The target was a 3'-5' exonuclease from the PVC group.

Target sequence, possibly a single domain: MHSPAPLGLEAGARMFALALLLGSVRPGIAAPAFPEFPYPATEKVNRLTFTAFDTETTGFDPHGDRIVEIGAVRFSLGGEIVATNWLINPCRHIPRYLKSVHGITDEMVRNAPVFGEVYPCFLQFCKGTLLLAHNAGFDVSFINAELQRAGLTSPSLPVLDTLRIFRTWYPASPSHSLPSLVKWLRLPHGRFHRAGNDAYYVALIFRRYSAGQLESLRDLLSDAGERVLWISPQ

Starting nanobody (VHH), numbered sequentially like the target: EVQLVESGGGLVQAGESLRLSCAASGSISNFWFLGWYRQPPGKQREGVAAIYLYDSERYAESVKGRFAISKANAKNTVYLQMNSLRPEDTAVYYCKVILGVDDYWGQGTQVTVSS

The two are predicted to dock like this:
Amino acid sequence: MHSPAPLGLEAGARMFALALLLGSVRPGIAAPAFPEFPYPATEKVNRLTFTAFDTETTGFDPHGDRIVEIGAVRFSLGGEIVATNWLINPCRHIPRYLKSVHGITDEMVRNAPVFGEVYPCFLQFCKGTLLLAHNAGFDVSFINAELQRAGLTSPSLPVLDTLRIFRTWYPASPSHSLPSLVKWLRLPHGRFHRAGNDAYYVALIFRRYSAGQLESLRDLLSDAGERVLWISPQ
Amino acid sequence: EVQLVESGGGLVQAGESLRLSCAASGSISNFWFLGWYRQPPGKQREGVAAIYLYDSERYAESVKGRFAISKANAKNTVYLQMNSLRPEDTAVYYCKVILGVDDYWGQGTQVTVSS
């Protein structure tokens, strides 16, 4: 039994979470517990398994729009890459202009499961892994809005933003969009299904740098600017 | 109650630039979503650009590389820089913010791009 967090703890940042706590001027009321990061800072990155994920939506508004697809790629630094995706029935019309963006139409999702049916499968896929998303504020905001809307419980899951991480790792790149980084690093692309392409690119780029350069979780968190976002932050 | 006022619209020629502003009546540092939408003539409102928590940004595919969203927390203002404007960008532009569970919309500002 787990209740959604009542505050905007989606920020994930220690400074932002601390500012929220300090801004709460209700004496005698305990502040909501901040989720503890599930790994010690000394944990070796080569012992971790990661899940990169990506979401496609009916629009930009986490309150007014819905997720229509989740793509996910589970990987380790030296192991196999496992990819999957889920189409999701948003239970609403997908605006026509989004067809040219992600190619997902009302017909494609008409018979797909709804978010509440997909989310347990997503949780099982990423169990025991550290989550990554590129430009993660978008994806985390949408997942948390869907969880709240569906009344679903979820463990608190930390997410690292690979846009931040890749800016730290590749400062000379003219752009930190995933297609630009793949091209800049001369990595292969186009090997996975359309859904989850961004998650696959994250895995390739992440592994490219991590080989020989990254030792501990402390170093990874530092490269992420100490910014941790949370799915279901309480 | 949050009030939003858009400004900076106008008539321009294709290829020119405009900068839209959305001034909020309160602090925007507490908003979890700051977005620009547009409604072209005779069409439905569509999303253009948004800023999420941790300054994550998203853009409609039709405006990537040409438009840039930004904010100035000290001025409680959200901006949309629109470069290389095309006649297809002609629309009424609206800002939207989310505070907690509440959505707030501006009144809109007209942008007209002539060929």
């Amino acid at each position: 039994m787990h209740s959604p967090a009542p505050l905007g703890l989606e920020a994930g940042a220690r400074m932002f979470a601390l500012a929220l706590l300090l801004g709460s001027v209700r004496p005698g009321i305990a502040a909501p517990a901040f989720p503890e990061f599930p790994y010690p800072a000394t944990e070796k990155v080569n012992r971790l398994t990661f899940t990169a994920f990506d979401t496609e939506t009916t629009g930009f508004d986490p309150h007014g729009d819905r997720i229509v697809e989740i793509g996910a790629v589970r990987f380790s630094l030296g192991g196999e890459i496992v990819a999957t995706n889920w189409l999701i029935n948003p239970c609403r019309h997908i605006p026509r202009y989004l067809k040219s963006v992600h190619g997902i139409t009302d017909e494609m999702v008409r018979n797909a499961p709804v978010f509440g049916e997909v989310y347990p499968c997503f949780l099982q896929f990423c169990k025991g892994t550290l989550l990554l998303a590129h430009n993660a504020g978008f994806d985390v905001s949408f997942i948390n809005a869907e969880l709240q809307r569906a009344g679903l419980t979820s463990p608190s899951l930390p997410v690292l933003d690979t846009l931040r991480i890749f800016r730290t790792w590749y400062p000379a790149s003219p752009s930190h969009s995933l297609p630009s980084l793949v091209k800049w690093l001369r990595l292969p692309h186009g090997r996975f299904h359309r859904a989850g392409n961004d998650a696959y690119y994250v895995a390739l780029i992440f592994r490219r740098y991590s080989a020989g350069q990254l030792e501990s979780l402390r170093d990874l968190l530092s490269d992420a600017g100490e910014r941790v976002l949370w799915i279901s932050p309480q | 109650e949050v009030q939003l006022v858009e400004s900076g619209g106008g008539l321009v020629q294709a290829g020119e630039s405009l900068r839209l502003s959305c001034a909020a009546s309160g602090s925007i540092s507490n908003f979890w979503f700051l977005g620009w939408y547009r409604q072209p003539p005779g069409k439905q409102r569509e999303g253009v650009a948004a800023i999420y928590l941790y300054d994550s940004e998203r853009y409609a595919e039709s405006v990537k590389g040409r438009f840039a969203i930004s904010k100035a927390n000290a001025k409680n203002t959200v901006y949309l820089q629109m470069n290389s404007l095309r006649p297809e960008d002609t629309a009424v532009y609206y800002c939207k913010v989310i505070l907690g569970v509440d959505d707030y919309w501006g009144q809109g500002t007209q942008v007209t791009v002539s060929s």

All structures and effects on binding described here were computed, and none was measured.

## Mutant 1: E57F

E57F replaced an acidic residue in the binder's CDR2 with an aromatic one. The old glutamate had hydrogen bonded to target N135 through its backbone.

The mutant ranked better than the starting design and became the reference. F57 kept the backbone bond, the binder settled into a different position, and its D103 came into contact with target H63. Since the phenyl ring found no partner of its own, the contacts left the gain largely unexplained, although the repositioning may have contributed.

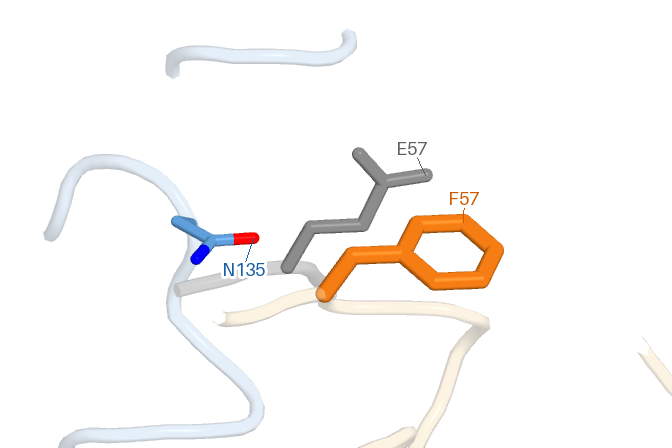
E57F near target N135, with the old side chain in gray, the new one in orange and target residues in blue. Dashes in these pictures mark polar contacts in a single prediction; the text counts only contacts that most of the models share.

## Mutant 2: Y54G

In the reference, Y54 of CDR2 rested against R227 and L229 in a strand of the target. Y54G removed that side chain entirely.

This change was expected to enhance affinity, and it was carried forward. The backbone of G54 formed a hydrogen bond with target R164 as the binder moved. Two more appeared, from the backbone of binder W32 to target S141 and from framework residue Y37 to target D61, while binder F33 and K96 stopped packing against D61. A small, flexible glycine probably let the loop approach the target in a way the bulky tyrosine had not allowed.

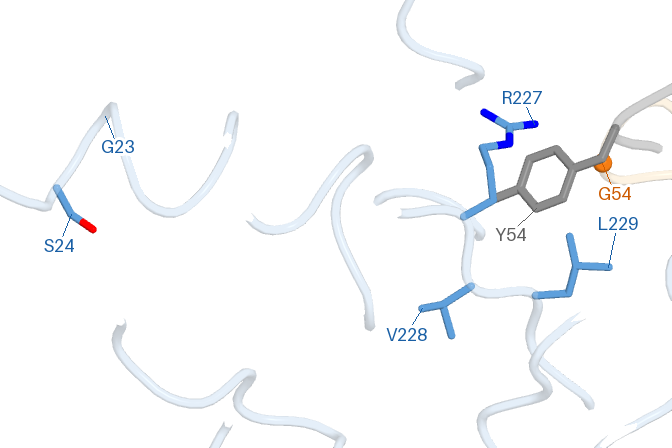
Y54G, shown with target G23, S24, R227, V228 and L229.

## Mutant 3: N30M

N30M put a long, nonpolar side chain in CDR1, where the asparagine had made no consistent contact with the target.

The ranking was essentially unchanged, so the reference stayed. M30 reached target S24, and in the altered arrangement binder W32 touched target P62 while binder F33 and K96 lay against target D61 again. However, W32 gave up its backbone bond to target S141 and its contact with N144. These gains and losses may have cancelled out.

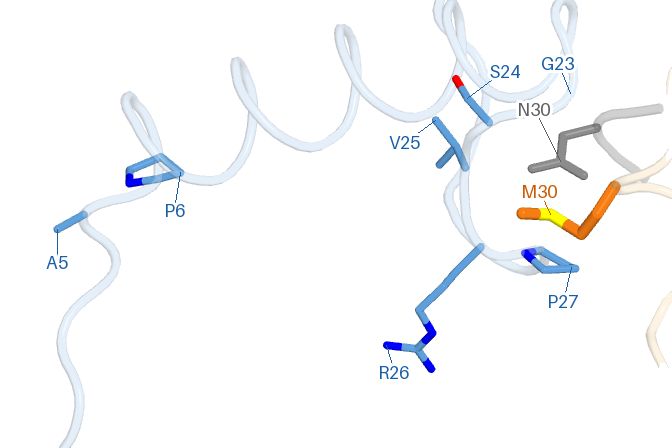
N30M beside target A5, P6 and the stretch from G23 to P27.

## Mutant 4: Y52L

Y52 in CDR2 lay against target F60, P62, G137 and F138 and hydrogen bonded to the backbone of F60. Y52L substituted a smaller, branched hydrophobic residue.

The mutant ranked far worse and was dropped. No reliable binding arrangement emerged, so there were no new contacts to examine. Leucine has neither a flat ring to set against phenylalanine and proline nor a hydroxyl to offer the backbone, which suggested that hydrophobicity alone was not enough here.

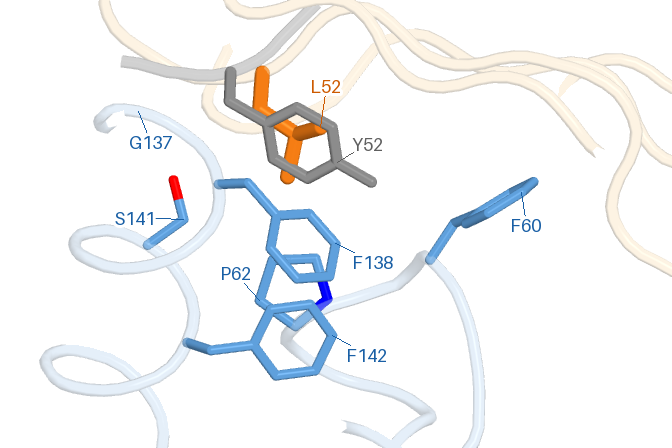
Y52L with target F60, P62, G137, F138, S141 and F142.

## Mutant 5: S56A

S56A took the hydroxyl off a CDR2 serine. That residue had touched target N135 and G137, with hydrogen bonds to N135 and to the backbone of G137.

Predicted affinity rose, making this mutant the new reference. A56 still sat against both residues, but without either bond. The binder shifted so that its W32 met target P62, Y52 met target S141 and K96 packed on target D61, while W32 lost its backbone bond to S141 and its contact with N144. A buried hydroxyl must shed its water, and the serine's bonds may not have repaid that cost. A methyl group apparently suited this spot better.

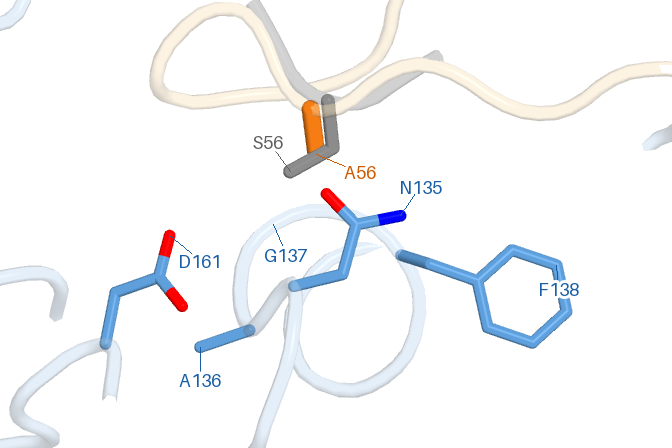
S56A next to target N135, A136, G137, F138 and D161.

## Mutant 6: R58S

The long side chain of R58, in CDR2, lay across target F60 and F138. R58S shortened it to a small polar group.

The change was expected to reduce affinity and was not kept. S58 touched F60 but no longer reached F138. The binder also moved, losing the packing of its Y52 on target S141 and of its K96 on target D61. Serine was probably too short to cover the two aromatic rings.

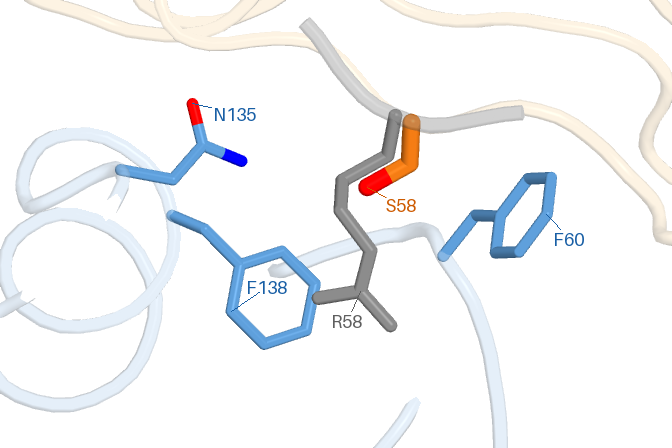
R58S with target F60, N135 and F138.

## Mutant 7: V101N

V101 in CDR3 made a packing contact with Q148, on a helix of the target. V101N exchanged it for a polar residue of similar size.

This mutant ranked better and took over as the reference. N101 kept the contact and added a hydrogen bond to Q148, and a shift of the binder brought its framework residue A60 against target F60. Asparagine and glutamine can pair through their amides, which valine cannot do, so the gain may have come from a better polar match, from the added framework contact, or from both.

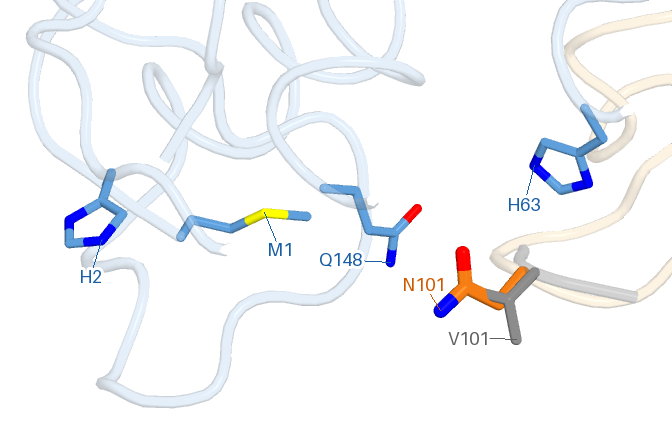
V101N among target M1, H2, H63 and Q148.

## Mutant 8: R58K

R58K returned to the CDR2 arginine that covered target F60 and F138, this time preserving its positive charge and most of its length.

No clear effect on affinity was predicted, and the arginine was retained. K58 touched both phenylalanines, although the bond between binder N101 and target Q148 disappeared. Taken with R58S, this suggested that the position needed a long side chain, possibly a positive one, and did not depend on arginine's guanidinium group.

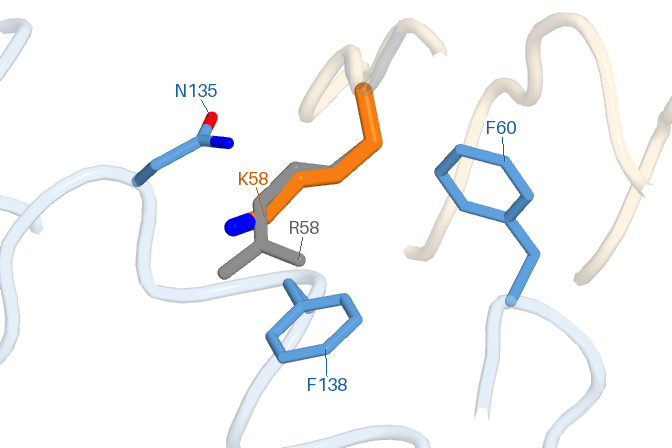
R58K with target F60, N135 and F138.

## Mutant 9: W32M

The large ring system of W32, in CDR1, touched target P62, H63 and S141. W32M replaced it with a slimmer, flexible side chain.

The mutant ranked level with the reference and did not replace it. M32 only grazed S141, and binder A60 left target F60 as the complex rearranged. The contacts did not explain why these losses cost so little. The tryptophan evidently contributed less than its size implied.

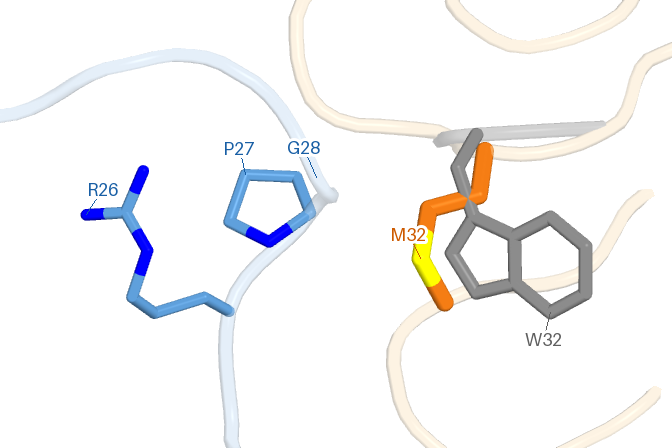
W32M with target R26, P27 and G28, the old binder overlaid on the new pose.

## Mutant 10: Y52G

By this point Y52 of CDR2 contacted target F60, P62, G137, F138 and S141, and it still hydrogen bonded to the F60 backbone. Y52G deleted its side chain.

A large drop in affinity was predicted, and the change was discarded. As with leucine, the binder had no dependable position on the target. Glycine would have left the space between these residues empty and may also have loosened the loop, consistent with the tyrosine acting as an anchor.

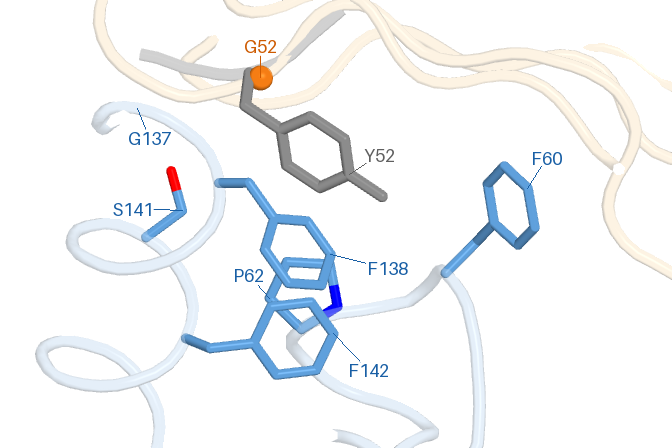
Y52G overlaid on the earlier design's pose, with target F60, P62, G137, F138, S141 and F142.

## Mutant 11: I98H

I98 in CDR3 leaned on target H63. I98H introduced a polar ring in place of its branched hydrocarbon side chain.

Compared with the reference, the mutant ranked far worse, so isoleucine stayed. H98 still touched H63 and even added a hydrogen bond to target D61, but the binder was displaced and its L53 lost contact with target V140. These differences did not readily account for so large a drop. Histidine may have fitted the space poorly or disturbed the polar groups already gathered around D61.

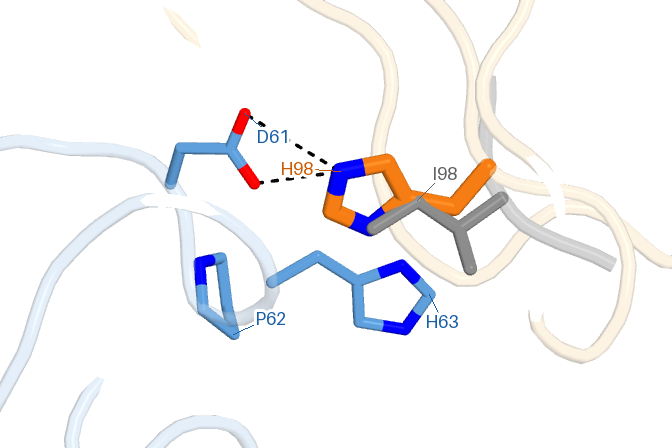
I98H beside target D61, P62 and H63.

## Mutant 12: K96Y

K96 in CDR3 lay against target D61 and formed a salt bridge with it. K96Y swapped this positive residue for a neutral aromatic one.

The change was expected to reduce affinity sharply and was rejected. No convincing complex was obtained. Tyrosine could not have balanced the aspartate's charge, and its rigid ring may also have crowded the site. This mutant alone could not separate the two effects.

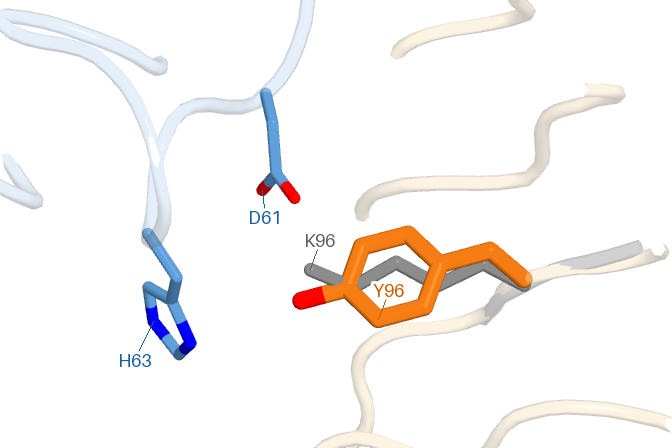
K96Y overlaid on the earlier design's pose, with target D61 and H63.

## Mutant 13: Y52F

Y52F removed only the hydroxyl from the CDR2 tyrosine, which had bonded to the backbone of target F60 and packed against F60, P62, G137, F138 and S141.

The mutant ranked worse, though less severely than the leucine and glycine versions, and the reference was unchanged. F52 stayed against F60, P62 and F138 and picked up target F142, but it lost the hydrogen bond and the contacts with G137 and S141. The three substitutions together suggested that the ring was needed to hold the binder in place and that the hydroxyl improved the fit further.

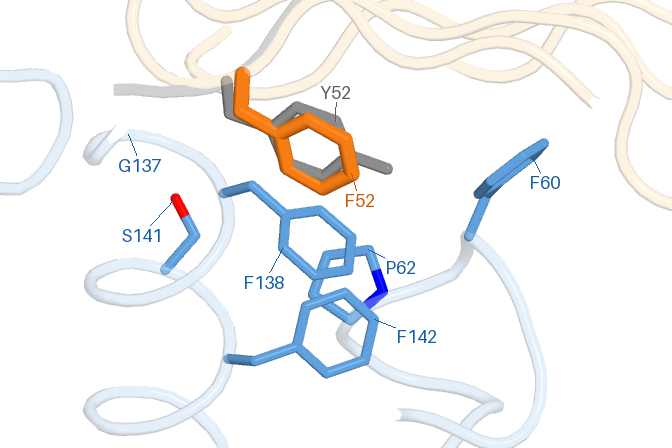
Y52F with target F60, P62, G137, F138, S141 and F142.

## Mutant 14: Y59F

Y59, another CDR2 tyrosine, only brushed target F60. Y59F removed its hydroxyl.

Predicted affinity stayed about the same, and the change was not adopted. F59 made the same marginal contact, so the hydroxyl probably did little at the interface. The bond from binder N101 to target Q148 was again absent without an evident penalty, which suggested that it was not essential.

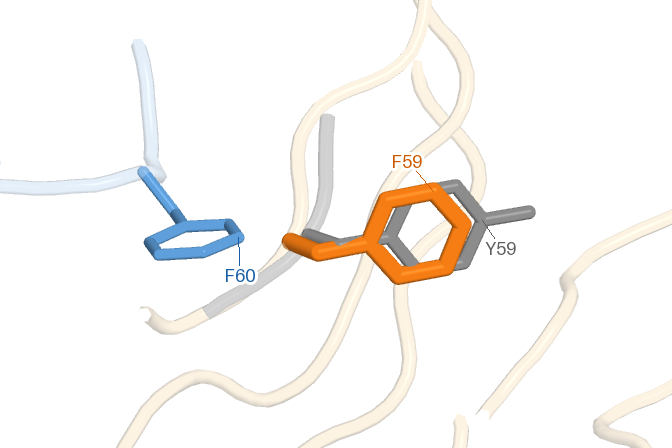
Y59F near target F60.

## Mutant 15: I98P

I98P placed a proline at the CDR3 position where isoleucine rested on target H63.

This mutant ranked far worse and was set aside, with no trustworthy bound structure to inspect. Proline restricts the backbone and lacks an amide hydrogen, so it may have distorted CDR3 close to K96. Together with I98H, the result pointed to a need for both isoleucine's nonpolar shape and an undisturbed backbone.

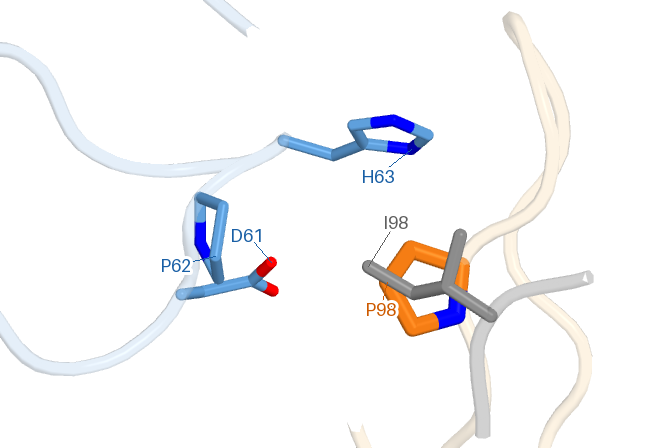
I98P overlaid on the earlier design's pose, with target D61, P62 and H63.

## The final design

The best design overall was mutant 7, which carried Y54G/S56A/E57F/V101N. It ranked far better than the starting nanobody, and its interface was predicted with confidence.

Final sequence: EVQLVESGGGLVQAGESLRLSCAASGSISNFWFLGWYRQPPGKQREGVAAIYLGDAFRYAESVKGRFAISKANAKNTVYLQMNSLRPEDTAVYYCKVILGNDDYWGQGTQVTVSS

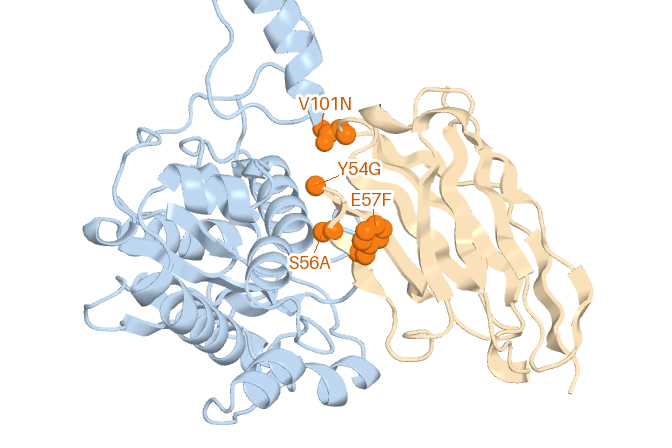
The whole final complex, with the target in pale blue, the binder in pale orange and the side chains that differ from the start as orange spheres.

## What this target wants from a binder

The predictions favored a binder that gripped the target's F60 to H63 loop together with the neighboring surface from N135 to S141. Three features appeared to carry the interface. A tyrosine at binder position 52 set its ring against target F60, P62 and F138 and bonded to the F60 backbone. In CDR3, lysine at 96 paired with target D61, with isoleucine at 98 against H63. A long side chain at 58, either arginine or lysine, covered target F60 and F138.

Around this core, the predictions preferred small residues at binder positions 54 and 56, namely glycine and alanine. Asparagine was favored over valine at 101, opposite target Q148, and phenylalanine over glutamate at 57, for less clear reasons. Binder positions 30, 32 and 59 each tolerated the one substitution tried.

The changes to avoid, by these predictions, were removing the ring or hydroxyl at 52, shortening 58 to serine, replacing the lysine at 96 with a neutral aromatic, and putting histidine or proline at 98. Hydrogen bonds alone were a poor guide, since S56A lost them and ranked better, whereas I98H gained one and ranked far worse.